# Substitutions in a minibinder against a SnoaL-like protein

The surface this binder covers, on a SnoaL-like domain-containing protein from Actinomycetes, has three parts: a helix near the target's N-terminus, the edge of a β-strand, and a short helix and loop that follow the strand. The 64-residue binder lays its sheet against the first helix, pairs its fourth strand with the target's strand, and rests its own helix on the remaining patch.

Target sequence: MNHQSIEASGIRNHAQQRATEDGRSQRQEQADWLDSLVPDPSEVPSLCDEPRFAELLRGIVADHAPHVFAIVQEYGERVDGRVAAWGMAFDERAEIVTVEGDVWMSLRSPEAALPNFRFGTRIRSRLVWFDRDAITSAAAECT

Starting binder sequence: DSNVEIFLYRLAAKTGELTYLATVNDHEDIWDYLEALPNGDKLVVYIQDADGNIDEIIFSGRKR

Modelled complex:
Amino acid sequence: MNHQSIEASGIRNHAQQRATEDGRSQRQEQADWLDSLVPDPSEVPSLCDEPRFAELLRGIVADHAPHVFAIVQEYGERVDGRVAAWGMAFDERAEIVTVEGDVWMSLRSPEAALPNFRFGTRIRSRLVWFDRDAITSAAAECT
Amino acid sequence: DSNVEIFLYRLAAKTGELTYLATVNDHEDIWDYLEALPNGDKLVVYIQDADGNIDEIIFSGRKR
């Protein structure tokens, strides 16, 4: 038993249970969806025509879409900046990938990522939300 | 900074086994452990603040 602290012991037990459940949960969710499907869809009438179906799918996507954000590293105090990572914020979790594409982070909130992109006192980090519609509208207004 | 403790674990992809690696106090140190991680494994990080609140970050690297 590692004697780092009482809290460290509890953390290890929690982490072990999560690792086991994570793998099983993903496979079970796909299996449940597959089990819910009819055996042969070729004999089942379509729900609607193609234009209406495409509209229904867009509605489903809109209902489940995450919010997009970036982690921006700031040099000094407003001296320079770079986009360091992109993320998707779901209701109670966030998924982030570095712009280099080599690291993926799973977190409970976007803000939890910020310390990982700070370095010393010179590199700060900011959370910046992306809204493509707002950018498009602002550009049209400026002409 | 004495306000956070960061507990680092390796999660083995093949077995699901969790192995304690280290406890650190600076988020900058996490990147070194991630760089050393075997391909496919994950780095499970627990961050405890001075009040005892625990947050979790899971890093997956594709470094080769």

All structures and changes in binding described here come from computation, not experiment. Each candidate is made from the parent sequence, the best design up to that point, and is compared with it. Substitutions are always in the binder.

## D55E

Binder D55, on the fourth strand, only grazes target R108 and A112. Lengthening it to glutamate is predicted to be beneficial, and D55E enters the parent sequence. E55 packs against target A112, although binder G16 loses a backbone hydrogen bond to target Q16. The extra methylene probably improves reach while preserving the charge.

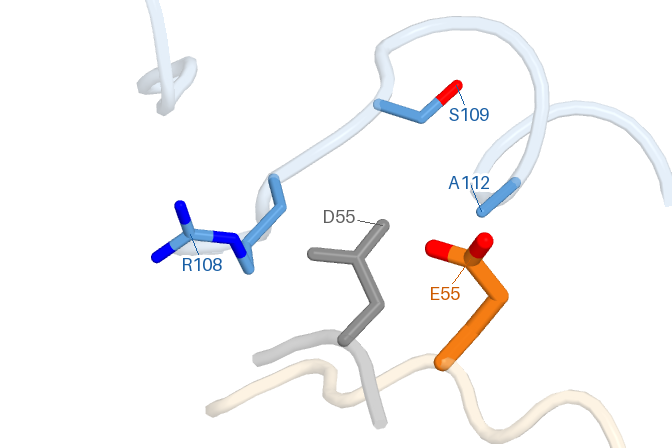
D55E, with the old side chain in gray, the new one in orange, and target R108, S109 and A112 in blue. Only one of the repeated predictions is pictured each time, with dashes for its possible hydrogen bonds; only those that persist from model to model count as bonds in the text.

## Q48M/E56D

Binder Q48, on the third strand, has no steady target contact, while E56, on the fourth, brushes target S106, L107 and R108. The modelled interaction gets weaker, and the parent stays. Neither new residue gains a contact, but the binder shifts and its sheet loses packing on target I11 and A15. That loss may explain the result, though either substitution could be responsible.

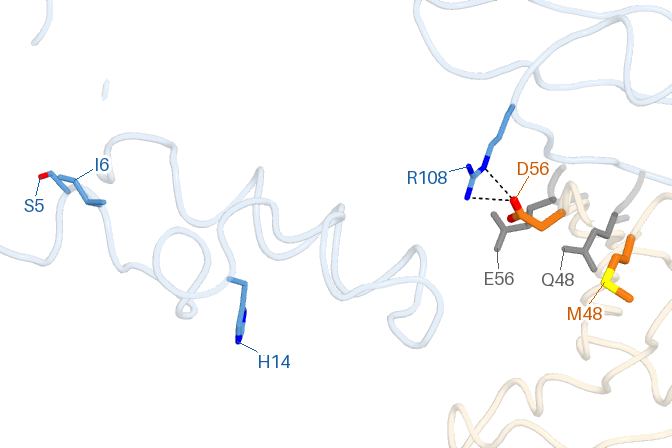
Q48M/E56D with target S5, I6, H14 and R108.

## F59V/S60Y

On the fourth strand, F59 rests on target M105, and S60 meets target W104 through packing and a backbone hydrogen bond. This candidate comes out far behind in the prediction and is dropped. In a shifted pose, V59 pairs with the backbone of target S106, and Y60 reaches target M105 and N116. The strand seems to slip out of register, sacrificing contacts with target I11, A15 and V103.

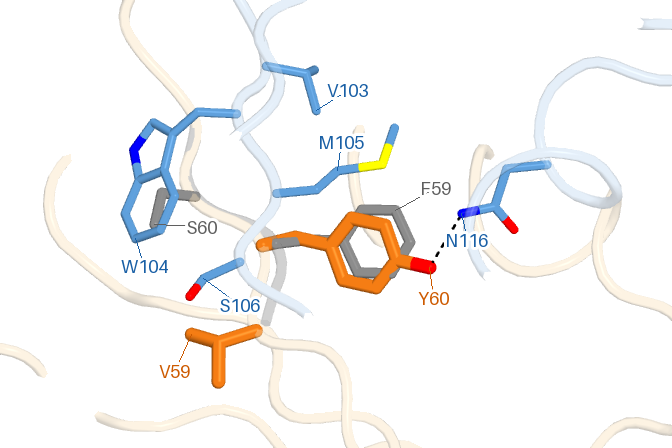
F59V/S60Y with target V103, W104, M105, S106 and N116.

## I57L

Binder I57, also on the fourth strand, lies against target M105 and L107. Its isomer leucine is predicted to destabilize the complex severely, so isoleucine stays. L57 keeps the contact with target L107 but loses M105. Since size and hydrophobicity hardly change, shape is the likely cause: β-branched isoleucine suits a strand and here spans both target side chains.

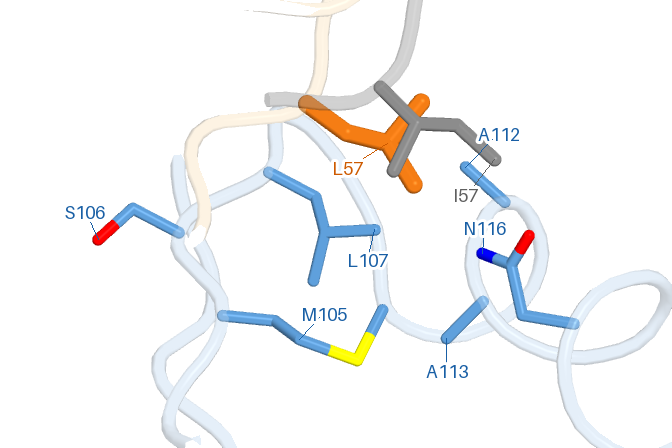
I57L among target M105, L107, A112 and N116.

## E28A

E28, in the binder's helix, lightly touches the target loop at R118, F119 and G120. Trimming it to alanine is predicted to be neutral, and the parent is retained. A28 has no steady contact, which suggests that the glutamate contributes little in this parent.

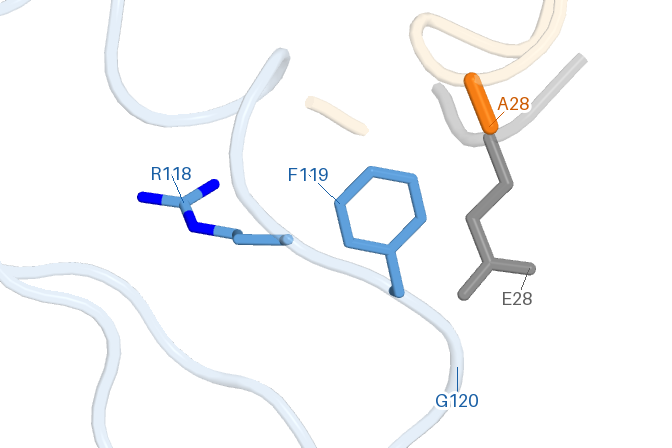
E28A beside target R118, F119 and G120.

## L34I/E56Q

L34, in the binder's helix, packs against target V103, while E56 skims target S106 to R108. The candidate is far inferior by the score and is discarded. It cannot be placed on the target with confidence, so no contacts are available to explain the loss or assign it to one substitution.

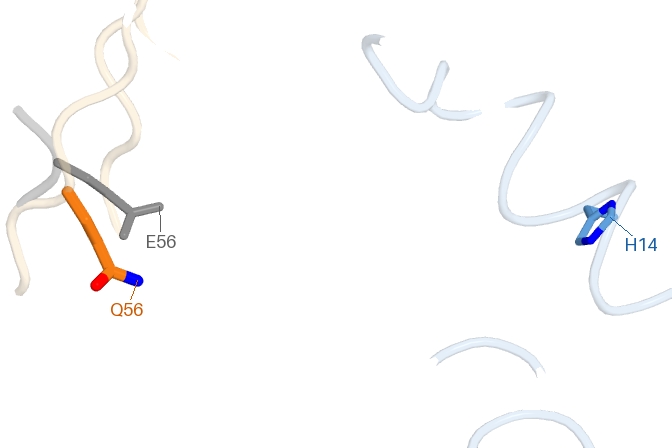
E56Q with target H14.

## H27Y/F59W

Binder H27, in the helix, contacts target P115, and F59 contacts target M105. Together the substitutions are predicted to stabilize the complex, and both are carried forward. Y27 covers target P115 and N116, W59 spans target V103, M105 and N116, and binder W31 gains target T98 and M105. Larger rings plausibly fill the space between the target's strand and short helix, though their separate shares are unknown.

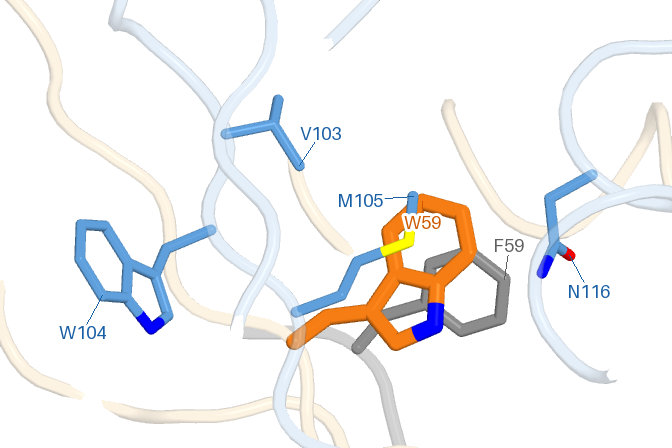
F59W with target V103, W104, M105 and N116.

## L18I/E56Q

L18, on the binder's second strand, sits against target A15 and Q16, and in this parent E56 forms a salt bridge with target R18. The pair is predicted to be strongly deleterious and is not kept. No reliable pose emerges. Glutamine lacks the charge for a salt bridge, and E56Q has now featured in two large losses, but never alone.

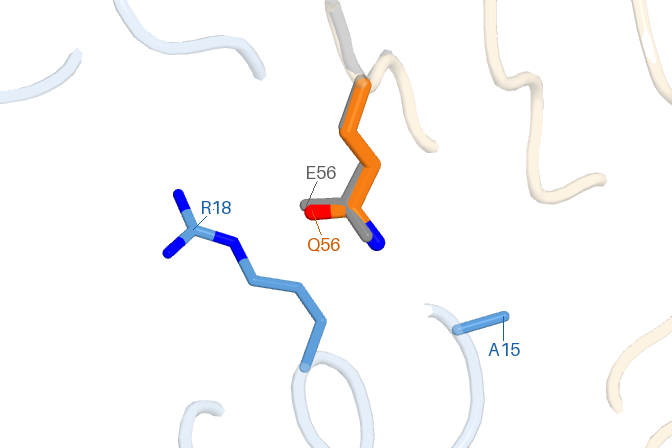
E56Q, laid onto the earlier design's pose, with target A15 and R18.

## E35Y/G61Y

Binder E35, in the helix, makes no lasting target contact, and G61, on the fourth strand, just reaches target D102. With both tyrosines the modelled interaction gets stronger, and this candidate becomes the parent sequence. Y61 packs against target D102 and Y35 grazes target V103, while binder W31 lets go of target T98. Added coverage of this end of the target strand may account for the gain, but neither tyrosine is tested alone.

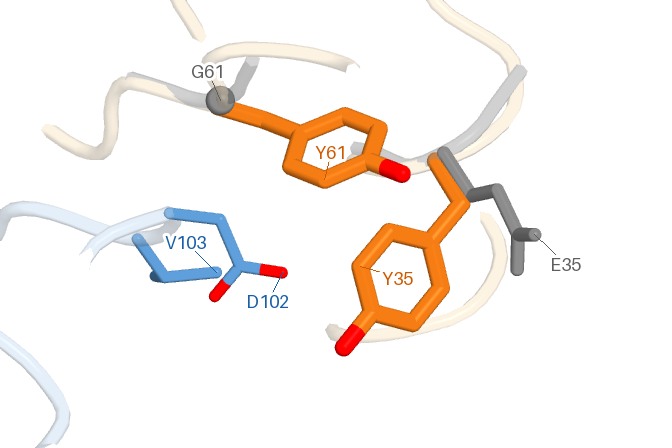
E35Y/G61Y beside target D102 and V103.

## D1S/Q48K

D1, at the binder's N-terminus, has no stable contact, and Q48 brushes target E7. The candidate comes out level in the prediction and is not adopted. S1 remains unengaged and K48 only grazes target E7. A new contact between binder L18 and target R12 brings no evident benefit.

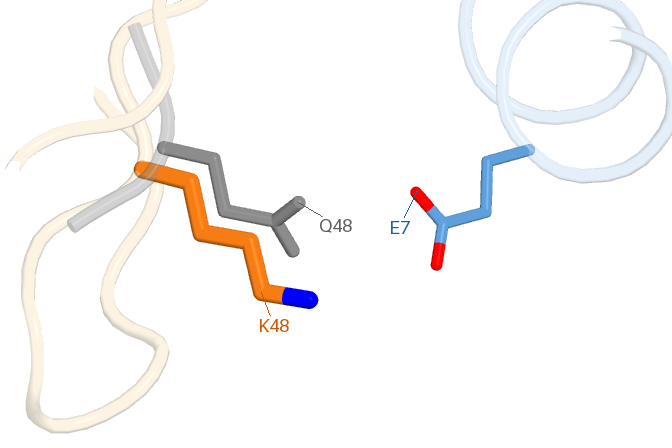
Q48K near target E7.

## Q48K/D51A

Binder Q48, in light contact with target E7, now changes along with D51, a loop residue with no steady target partner. The predicted effect is neutral, leaving the parent unchanged. This time K48 forms a salt bridge with target E7. An ion pair at the rim of an interface may barely repay the cost of shedding water.

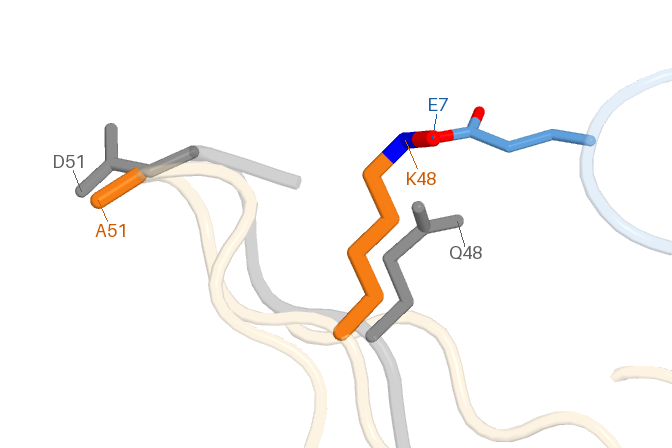
Q48K/D51A with target E7.

## E56P/I58L

Binder E56 and I58 both lean on target R18. The first also forms the salt bridge, and the second a backbone hydrogen bond with target S106. The modelled interaction gets much weaker, and the candidate is rejected. Its pose is uncertain. Proline removes both a charge and a backbone NH and could distort the pairing strand, although the loss of β-branching at position 58 may also matter.

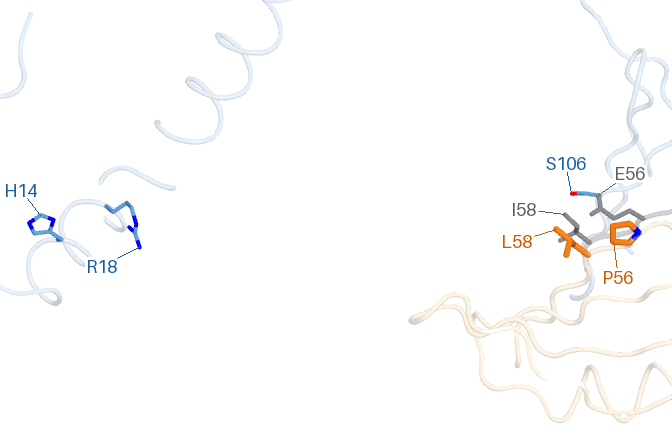
E56P/I58L with target H14, R18 and S106.

## W59F/R64N

Binder W59 covers target V103, M105 and N116, while the terminal R64 skims target E100 and G101. By the score, the candidate is about equal to the parent, which stays. F59 keeps only target M105, N64 has no steady contact, and binder W31 loses target M105 and F117. Tryptophan's broader coverage thus appears dispensable here, a reason not to credit it alone for the H27Y/F59W gain.

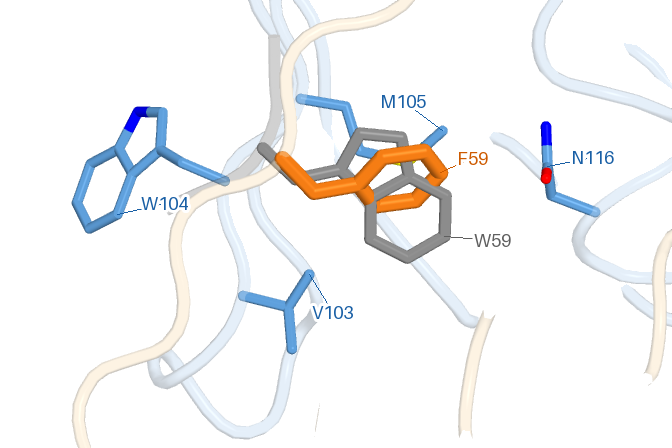
W59F with target V103, W104, M105 and N116.

## L18F/I54M

Binder L18 rests on target A15, Q16 and A19, and I54, on the fourth strand, on target I11. The modelled interaction is essentially unchanged, and neither substitution is kept. F18 exchanges target A19 for R12 and M54 still meets target I11, while binder W31 and Y46 each lose some packing. The target's N-terminal helix seems to accept different hydrophobic shapes here.

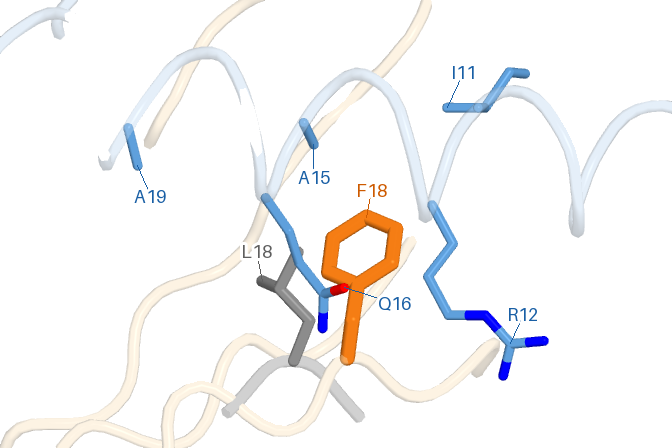
L18F along target I11, R12, A15, Q16 and A19.

## L34Q/E55L

Binder L34 sits on target V103, and E55 now touches target A112 only lightly. These substitutions are predicted to destabilize the complex greatly and are dropped. No dependable pose is found. A polar amide would be a poor partner for valine, but hydrophobic L34I also belongs to a badly losing pair, so leucine's shape may count too. Neither candidate isolates position 34.

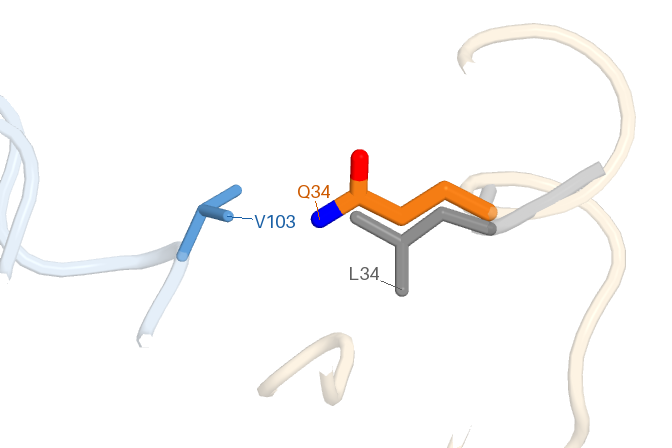
L34Q, laid onto the earlier design's pose, beside target V103.

## K42Q/E55M

K42, on the binder's third strand, has no regular target contact, and E55 grazes target A112. The candidate comes out behind in the prediction, so the parent stands. M55 packs against target A112, Q42 stays unengaged, and binder Y9 loses target R12. The contacts do not clearly explain the decline, but closer packing on target A112 evidently does not ensure a gain.

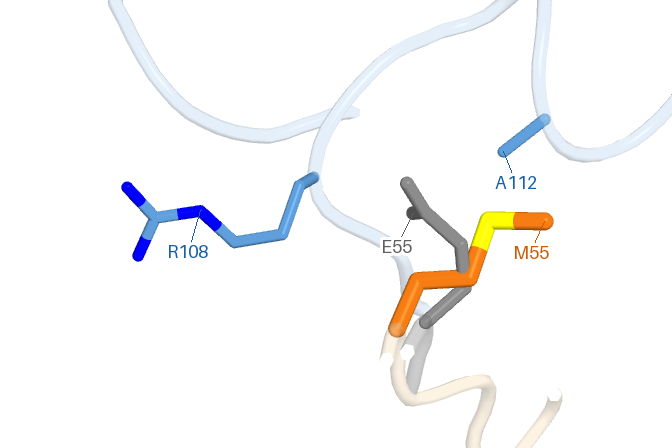
E55M with target R108 and A112.

## I58T/W59F

Binder I58 packs against target R18 and pairs with the backbone of target S106, while W59 spans target V103, M105 and N116. The combination is predicted to be neutral and is not carried forward. T58 gives up the packing but keeps the hydrogen bond, and F59 retains target M105 and N116. A β-branched residue followed by an aromatic one may be enough to hold the strand in place.

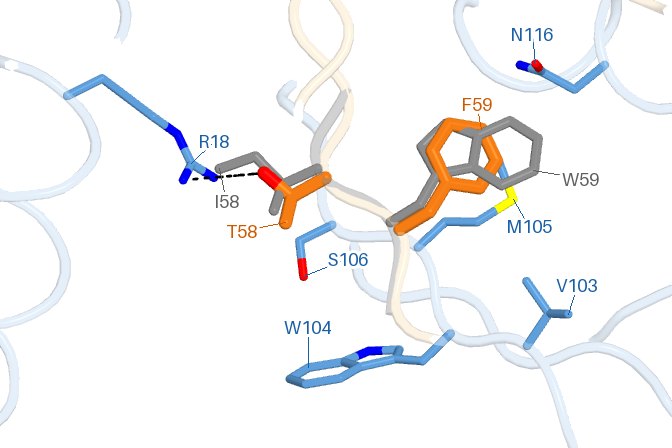
I58T/W59F with target R18, V103, M105, S106 and N116.

## Q48V/I54E

Binder Q48 lies at the fringe of target E7, and I54 contacts target I11. The prediction puts this candidate roughly even with the parent, which is retained. Neither new side chain engages the target steadily. Elsewhere the sheet gains contacts with target E7 and A8 and loses others with target R12 and H14, changes that may cancel out.

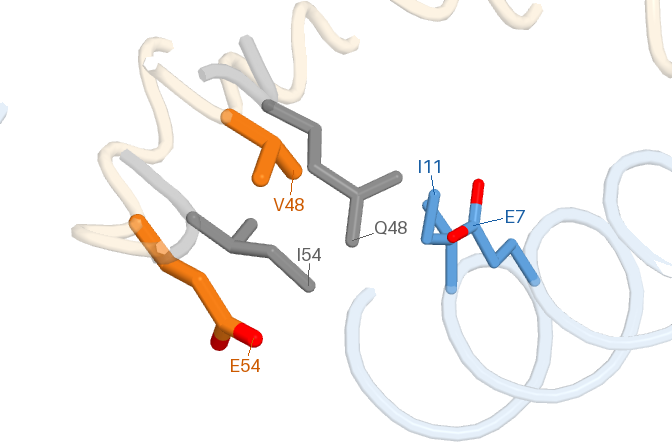
Q48V/I54E near target E7 and I11.

## W31L/I57M

W31, in the binder's helix, nestles among target V103, M105, N116, F117 and F119 and hydrogen-bonds to the backbone of target N116. Binder I57 bridges target M105 and L107. The candidate is inferior by the score and is set aside. L31 merely grazes target V103, M57 holds only target L107, and binder E28 loses its hydrogen bond to target G120. Leucine lacks the indole's broad face and NH donor, and M57 misses target M105 just as L57 does, so either substitution could contribute.

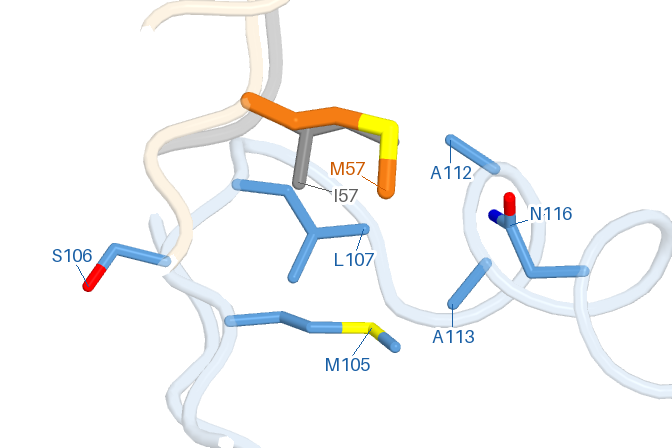
I57M among target M105, L107, A112 and N116.

## The resulting design

The best design carries H27Y/E35Y/D55E/F59W/G61Y. It comes out far ahead of the starting binder in the prediction, and its interface is modelled with confidence.

Final binder sequence: DSNVEIFLYRLAAKTGELTYLATVNDYEDIWDYLYALPNGDKLVVYIQDADGNIEEIIWSYRKR

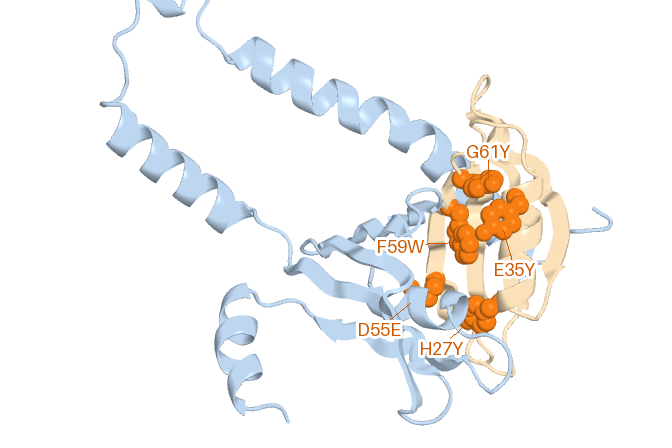
The whole final complex, with the target in pale blue, the binder in pale orange, and side chains that differ from the start as orange spheres.

## What this target wants from a binder

The predictions favor a fourth strand held in register, with the backbones of binder I58, S60 and the adjoining R62 bonded to target S106, W104 and D102. The clearest side-chain preference is for isoleucine at binder position 57, across target M105 and L107. Glutamate is favored over aspartate at position 55. It also appears important at 56, opposite target R18: every candidate replacing it loses ground, although each carries a second substitution.

Around the target's strand and short helix, the predictions favor aromatic and hydrophobic coverage. Binder W31 lies at the center, L34 rests on target V103, and either tryptophan or phenylalanine serves at 59. Tyrosines at 27, 35 and 61 all belong to improving pairs. Against the target's N-terminal helix, binder F7, Y9, L18 and Y46 supply a largely hydrophobic face, while positions 48 and 54 tolerate varied side chains without gain.

The predictions argue against proline in the pairing strand, substitutions that shift its register, removal of the charge at 56, and a smaller side chain at 31. Even an exchange between leucine and isoleucine calls for caution, since every candidate containing one is predicted to bind far more weakly than its parent.